Student: The target is a cytoplasmic protein from Desulfobacterales, possibly just one domain of it: MTANNDQDDIVIIPHNKLKPETLQALIEDFVGREGSDYGKVKFSFEEKMQQVRRKLRSGRAMITFDQKSQTCNIVSENDPRVKAALNPGK

The starting binder is a nanobody: QVQLAESGGGLVQPGGSLRLSCSASGGNFLLLTMGWYRQAPGKQRELVASIRSLIGDITNYADSVKGRFTISRDNVEKRVYLEMNNLKPEDTAVYYCNARRRGVDYWGQGTQVTVSS

Structure prediction before any mutation:
Amino acid sequence: MTANNDQDDIVIIPHNKLKPETLQALIEDFVGREGSDYGKVKFSFEEKMQQVRRKLRSGRAMITFDQKSQTCNIVSENDPRVKAALNPGK
Amino acid sequence: QVQLAESGGGLVQPGGSLRLSCSASGGNFLLLTMGWYRQAPGKQRELVASIRSLIGDITNYADSVKGRFTISRDNVEKRVYLEMNNLKPEDTAVYYCNARRRGVDYWGQGTQVTVSS
């Protein structure tokens, strides 16, 4: 099997470059997949979305586009795929 | 879960035009890469055109249809279209709407396009 990773297939997209409606949809998708803890103090859906927007503005979260799967995702700044994309080569 | 329904197929003479439509429900339409594939009898299914929403709408076409076919999307109505012009007998196939997200493909049931004198 090829050992070549998918580093060349992952692109970091600045969140302010996405169409606003696409960014909104991506954040909604991300928050909706996290679910909520039953019986615990929890943030509203809108509050969770604002938290994600703050992380994107501060750089603690980033948007990736996987060219092979044609998928946008929100990931941590520490995600290995993000680190690889920021330091291309090899 | 994403559900797709195609329409607009039919019989047309060479040089004619057809417009295929696909409605999508379920999932988040803006995050789907939408596309049209076709399959002629005895052949493998092939990509005809795709469109995705990112920085802008980004389209891709098979070489055999460039300049003749146009893919577009309506994000309000959650529809994708394939405008087919200057149709040729080799365009005869079942056309399938496709949606892709996170490596998962969703398919419609297909609509027949027949180009014949």

How does it sit?

Tutor: All the structures and outcomes here are computed, and none has been checked by experiment. Numbering is sequential along each chain, with no antibody scheme.

In the binder's CDR1, Leu30 and Leu31 lie on a target helix, the first against Glu21 and the second against Ala25, Leu26 and Asp29. Binder Thr33 hydrogen-bonds to the backbone of target Gln70. In CDR2, Arg52 meets target Phe65 and Gln70, Leu54 nestles among target Leu18, Phe65 and Cys72, Ile55 touches target Lys17, and Asp57 pairs with target Lys19. In CDR3, Arg101 and Arg102 both form salt bridges to target Asp29 and hydrogen-bond to the strand carrying Thr71, Cys72 and Asn73.

Student: Taking that as the reference, does putting phenylalanine in place of the binder's Leu31 and serine in place of Gly103 damage the interface?

Tutor: Yes, predicted binding suffers badly. Leu31 rests on the target helix, while Gly103 only grazes target Ser69 and Thr71. The variant has no reliable placement, so I cannot separate the two mutations.

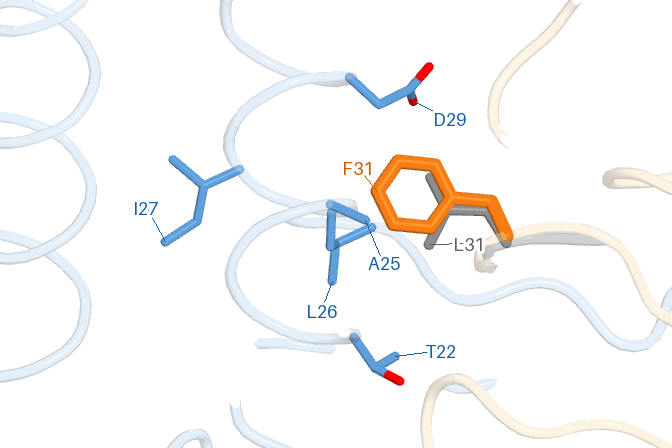
Phenylalanine in place of Leu31, overlaid on the reference pose near target Ala25, Leu26 and Asp29, with the old side chain gray, the new one orange and the target blue. In every panel, a dashed line is a polar contact in that particular model; the text follows the consensus of the predictions, so the two can differ.

Student: How does tyrosine in place of Ile55, with histidine in place of Arg102, stack up against the reference?

Tutor: It falls behind in the prediction, and its position is uncertain. Histidine is shorter and mostly neutral, so it may miss arginine's links to target Asp29 and Asn73. Tyrosine could also be awkward beside target Lys17.

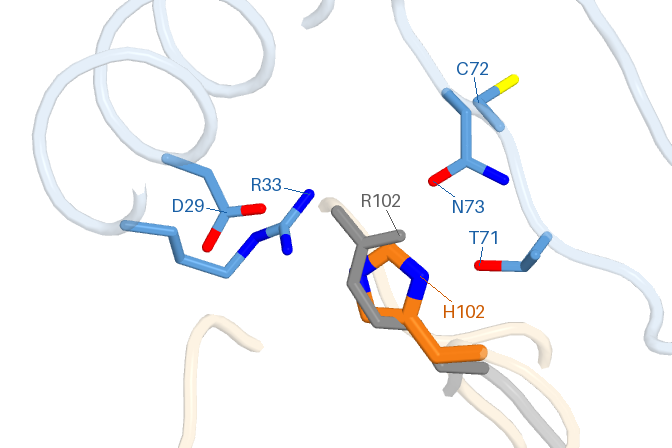
Histidine in place of Arg102, near target Asp29, Arg33 and Asn73.

Student: Is tryptophan in place of Arg52, with serine in place of Arg101, beneficial?

Tutor: No, it is predicted to be very detrimental, with no dependable pose. Serine cannot reproduce Arg101's salt bridge to target Asp29, and a rigid tryptophan may fit poorly by target Phe65 and Gln70.

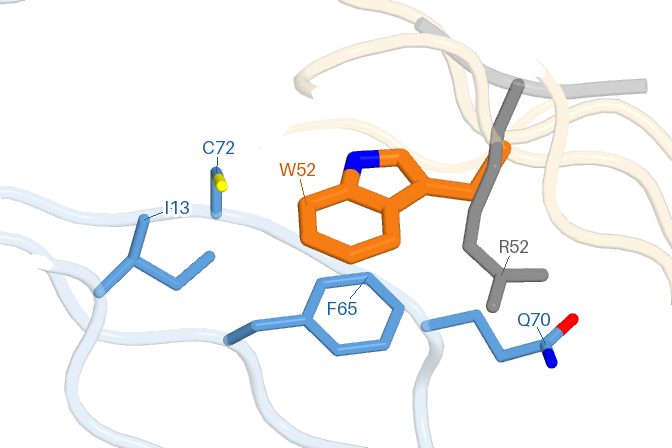
Tryptophan in place of Arg52, near target Phe65 and Gln70.

Student: For tighter binding, is methionine in place of Arg52, with lysine in place of Arg100, worth synthesizing?

Tutor: Likely so: it is predicted to bind better and becomes the reference. Met52 gives up the hydrogen bond to target Gln70 but lies against both that residue and Phe65, where a flexible, uncharged chain plausibly suits. Lys100, like the arginine, only skims the region around target Ser69. Neither mutation can take sole credit.

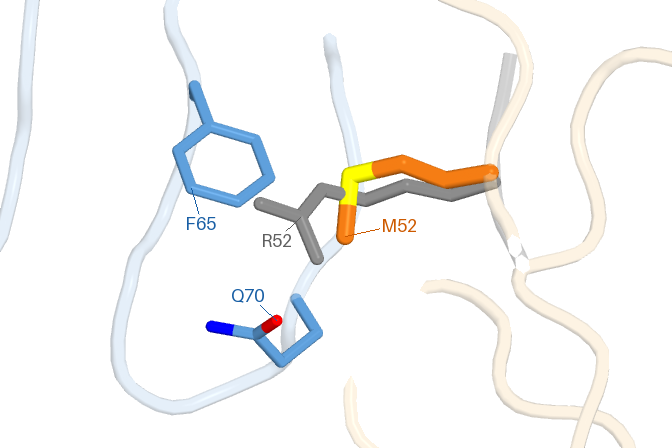
Methionine in place of Arg52, beside target Phe65 and Gln70.

Student: Does phenylalanine in place of Leu31, alone, strengthen or weaken the complex?

Tutor: It greatly weakens the modelled complex. Leucine's fit against target Ala25, Leu26 and Asp29 gives way to an uncertain placement. Perhaps CDR1, as it stands, cannot seat the ring.

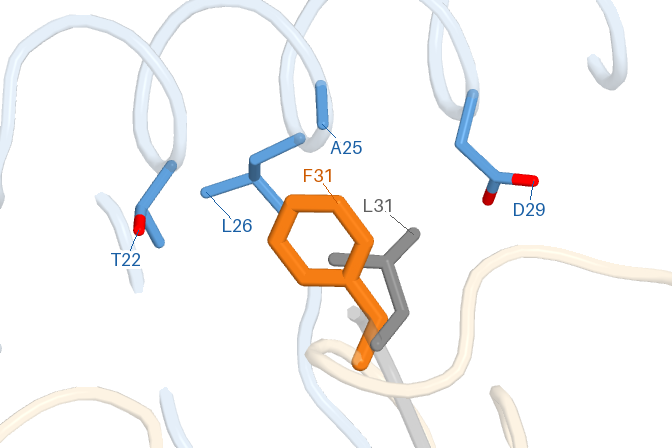
Phenylalanine in place of Leu31, near target Ala25, Leu26 and Asp29.

Student: Do phenylalanine in place of Asn28 and arginine in place of Asp57 harm the interface?

Tutor: Yes, binding likely suffers severely, and no trustworthy pose emerges. Asn28 hardly reaches target Ala25, but Asp57 pairs with target Lys19. Arginine there would turn attraction into repulsion, although the phenylalanine may contribute too.

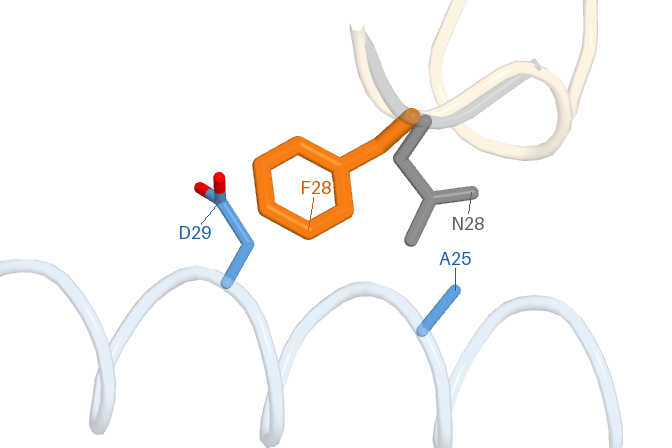
Phenylalanine in place of Asn28, overlaid on the reference pose near target Ala25 and Asp29.

Student: Where does tryptophan in place of Leu31, with histidine in place of Thr33, stand against the reference?

Tutor: Far behind on predicted binding, with no settled placement. Both side chains grow, which could disturb Leu31's seat on the target helix and Thr33's hydrogen bond to the target Gln70 backbone.

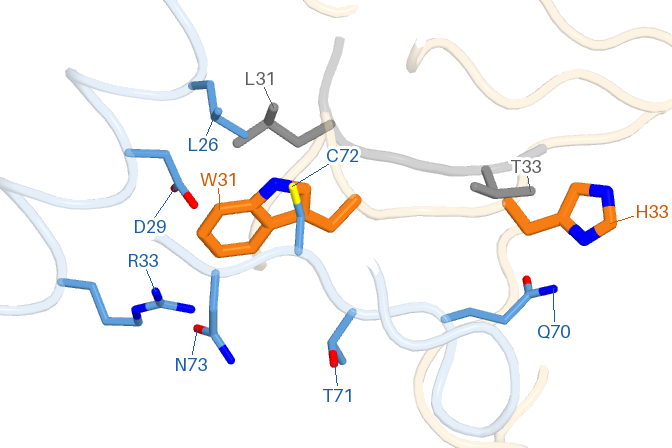
Tryptophan in place of Leu31 and histidine in place of Thr33, near target Leu26, Asp29 and Gln70.

Student: Can isoleucine in place of Leu31 be regarded as beneficial?

Tutor: No, it is predicted to be detrimental. It touches the same target residues, but binder Ser53, Leu54 and Asp57 all lose their polar links to target Lys19, despite new contacts from binder Thr33 and Ile55. Branching nearer the backbone may shift how the nanobody sits.

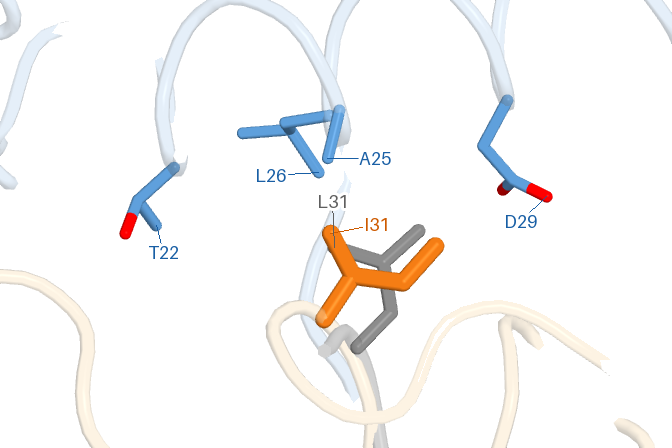
Isoleucine in place of Leu31, against target Ala25, Leu26 and Asp29.

Student: Would leucine in place of Arg102 be worth making?

Tutor: Yes, it is expected to bind better, and it becomes the reference. In the preceding reference, Arg102 has no salt bridge to target Asp29 and lies close to the like-charged target Arg33. Leucine keeps the backbone hydrogen bond to target Thr71 and trades a hydrogen bond with Asn73 for a snug contact. Removing that charge probably helps, though binder Arg101 now sits near target Arg33.

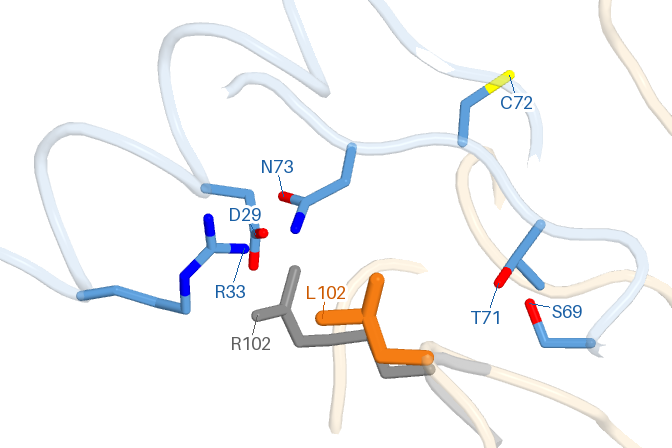
Leucine in place of Arg102, near target Arg33, Thr71 and Asn73.

Student: Do phenylalanine in place of Leu31 and isoleucine in place of Met52 strengthen or weaken the complex?

Tutor: They weaken it sharply in the prediction, leaving the pose unresolved. Phe31 has already done this alone, so I learn little about how isoleucine suits target Phe65 and Gln70.

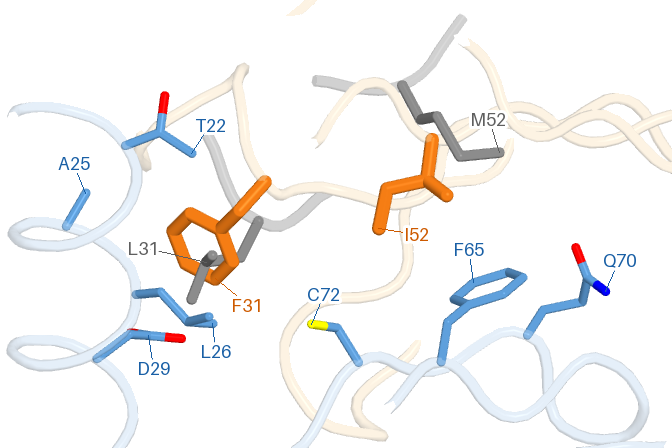
Phenylalanine in place of Leu31 and isoleucine in place of Met52, near target Leu26, Phe65 and Gln70.

Student: Is the interface damaged by arginine in place of Leu31 and proline in place of Leu54?

Tutor: Yes, predicted binding drops steeply, with no credible pose. Arginine brings charge to a largely nonpolar spot by target Ala25 and Leu26. Proline restricts the backbone where Leu54 hydrogen-bonds to target Lys19, and has less reach toward Phe65 and Cys72.

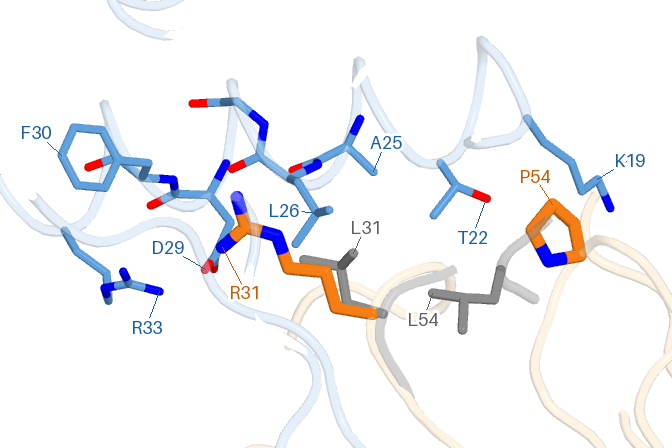
Proline in place of Leu54 and arginine in place of Leu31, overlaid on the reference pose near target Lys19, Leu26 and Asp29.

Student: How does phenylalanine in place of Leu54, with asparagine in place of Lys100, compare?

Tutor: Roughly level in the prediction, so the reference stays. Phe54 keeps the backbone bond to target Lys19 and the contact with Cys72, exchanging Ile13, Leu18 and Phe65 for Thr22 and Thr71. Asn100 settles against target Ser69, and binder Ser53 loses its bond to target Thr22. Gains and losses may cancel.

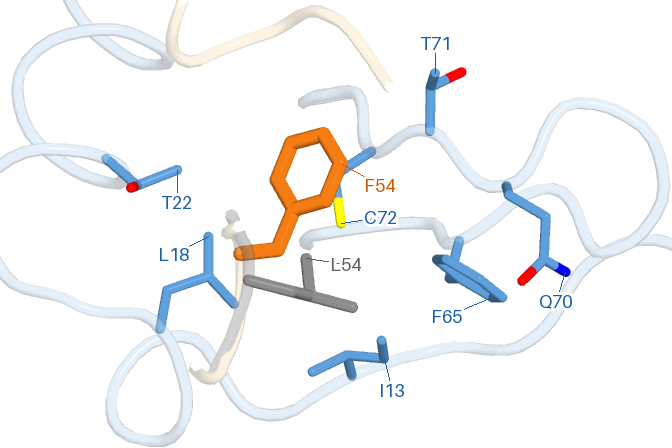
Phenylalanine in place of Leu54, near target Thr22, Thr71 and Cys72.

Student: Is there any benefit from methionine in place of Leu30 with asparagine in place of Leu102?

Tutor: No, the predicted effect is strongly detrimental. Met30 retains leucine's contacts with target Glu21 and Ala25. Asn102 hydrogen-bonds to target Asn73 but loses the backbone bond to Thr71, while binder Ser53 lets go of target Lys19 and Thr22. The new polar contact apparently does not compensate.

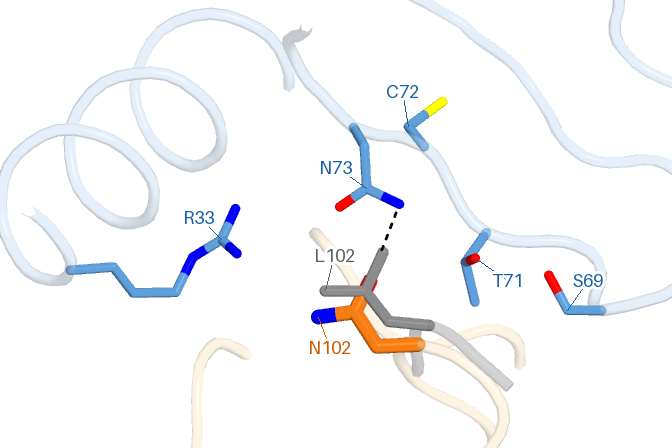
Asparagine in place of Leu102, near target Thr71 and Asn73.

Student: With Leu102 now present, is phenylalanine in place of Leu31 worth synthesizing?

Tutor: Not by itself; it probably binds much worse. Leucine's contacts on the target helix again give way to an unreliable pose, so the CDR3 change does not seem to help seat the ring.

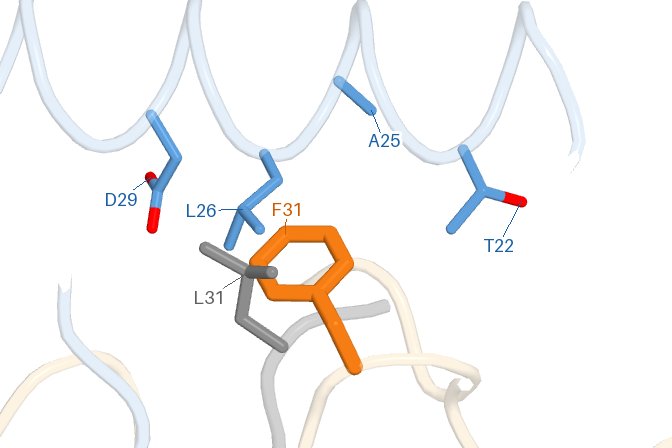
Phenylalanine in place of Leu31, near target Thr22, Ala25, Leu26 and Asp29.

Student: Do arginine in place of Leu54 and tyrosine in place of Leu102 tighten or loosen the complex?

Tutor: They are predicted to loosen it greatly, with no clear placement. Arginine would put a charge in the greasy patch of target Ile13, Leu18, Phe65 and Cys72, and tyrosine might crowd the target strand at Asn73.

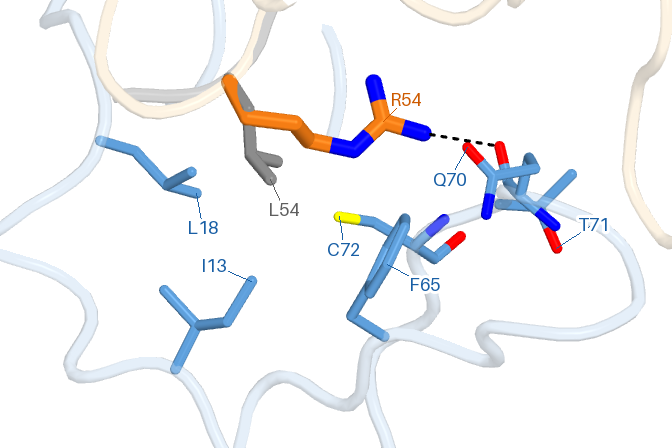
Arginine in place of Leu54, near target Ile13, Leu18, Phe65 and Cys72.

Student: Do glycine in place of Leu54 and serine in place of Gly56 hurt the interface?

Tutor: Yes, binding likely suffers. Glycine has no side chain to fill that patch, and the hydrogen bonds from binder positions 53 and 54 disappear. Binder Ile55 reaches target Ile13, apparently without making up the loss. Ser56, like the glycine it replaces, just brushes target Lys19.

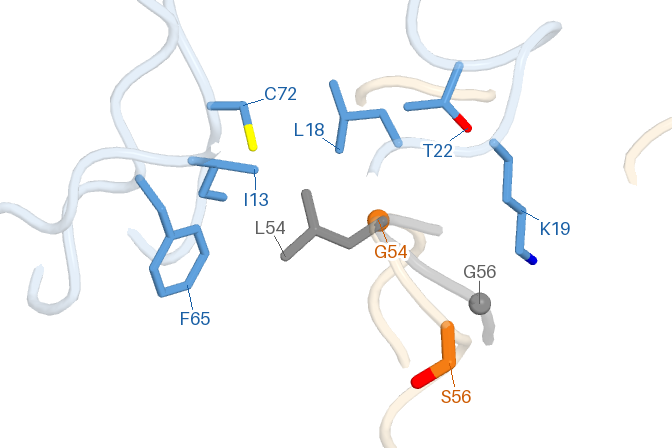
Glycine in place of Leu54 and serine in place of Gly56, near target Leu18, Lys19 and Phe65.

Student: How does aspartate in place of both Asn28 and Ser53 measure up?

Tutor: It trails the reference in the prediction. Asp53 swaps serine's hydrogen bonds to target Lys19 and Thr22 for a salt bridge to Lys19, but binder Asp57 loses its own, so the pairing merely moves. Binder Leu54 also leaves target Ile13. Asp28 stays peripheral, though its charge may be unwelcome near the acidic target helix.

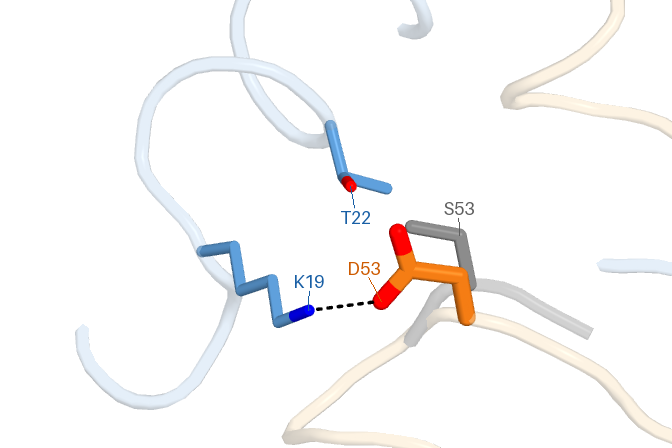
Aspartate in place of Ser53, beside target Lys19 and Thr22.

Student: Can proline in place of Asn28, with phenylalanine in place of Leu31, be considered beneficial?

Tutor: Yes, it is predicted to be beneficial and becomes the reference. Phe31 keeps leucine's contacts and also reaches target Cys72. Binder Leu30, Thr33 and Ile55 gain contacts, while Ser53 loses its hydrogen bonds and Leu54 leaves target Leu18.

Phe31 alone fares far worse in the same background, so Pro28 makes the difference, despite scarcely touching target Asp29. It may shape CDR1 so that the ring fits, but no variant shows what proline does alone.

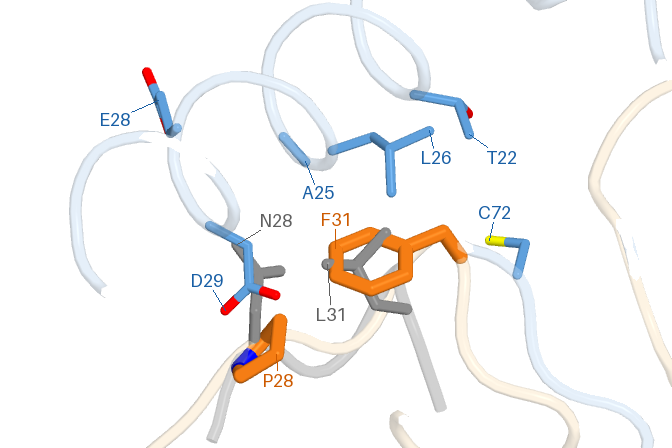
Phenylalanine in place of Leu31 and proline in place of Asn28, near target Ala25, Leu26, Asp29 and Cys72.

Student: Is glycine in place of Leu30, with serine in place of Arg101, worth synthesizing?

Tutor: No, it probably binds far worse, and its pose is doubtful. The mutations remove both the side chain covering target Glu21, Thr22 and Ala25 and the charge that pairs with target Asp29.

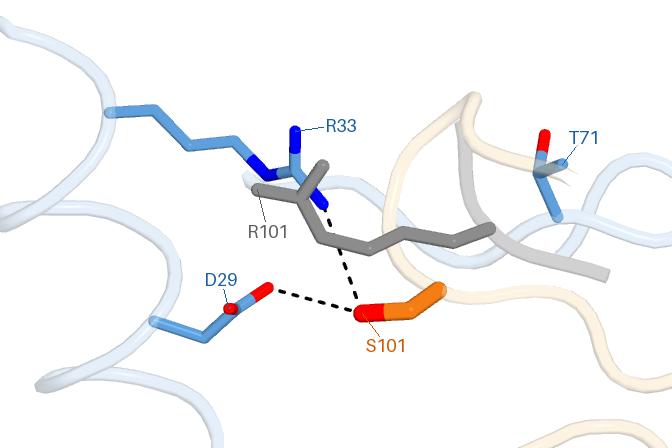
Serine in place of Arg101, near target Asp29 and Arg33.

Student: Which design is best overall?

Tutor: The one carrying Pro28, Phe31, Met52, Lys100 and Leu102, which has a confidently modelled interface and is predicted to bind far better than the start: QVQLAESGGGLVQPGGSLRLSCSASGGPFLFLTMGWYRQAPGKQRELVASIMSLIGDITNYADSVKGRFTISRDNVEKRVYLEMNNLKPEDTAVYYCNAKRLGVDYWGQGTQVTVSS

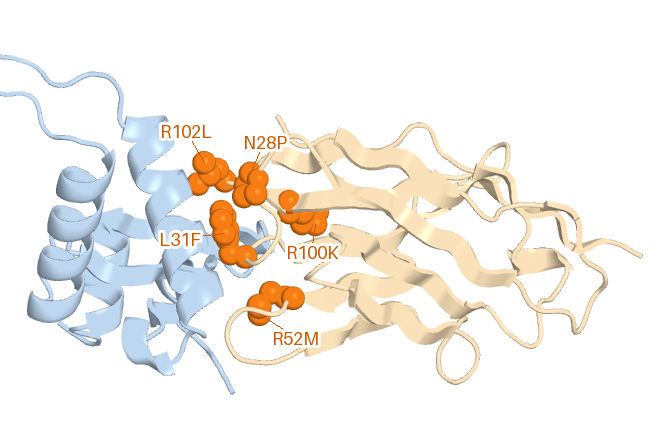
The final complex, with the target pale blue, the binder pale orange and the side chains that differ from the start as orange spheres.

Student: So what does this target want from a binder?

Tutor: The predictions favor nonpolar side chains at binder positions 30 and 31, covering the target helix from Glu21 to Asp29. Phenylalanine at 31 is favored only alongside Pro28; otherwise leucine is the safer choice. Target Phe65 and Cys72 suit hydrophobic partners, with methionine at 52 and leucine at 54, where phenylalanine also seems tolerated.

The favored designs keep Arg101 paired with target Asp29 and Thr33 bonded to the target Gln70 backbone. At 102, beside target Arg33 and Asn73, they prefer leucine to a second arginine.

The predictions discourage arginine at 31, 54 or 57, glycine or proline at 54, stripping the side chains from 30 or 101, and histidine, asparagine or tyrosine at 102. Those warnings all come from paired mutations, so they are less certain than the gain from Leu102 or the dependence of Phe31 on Pro28.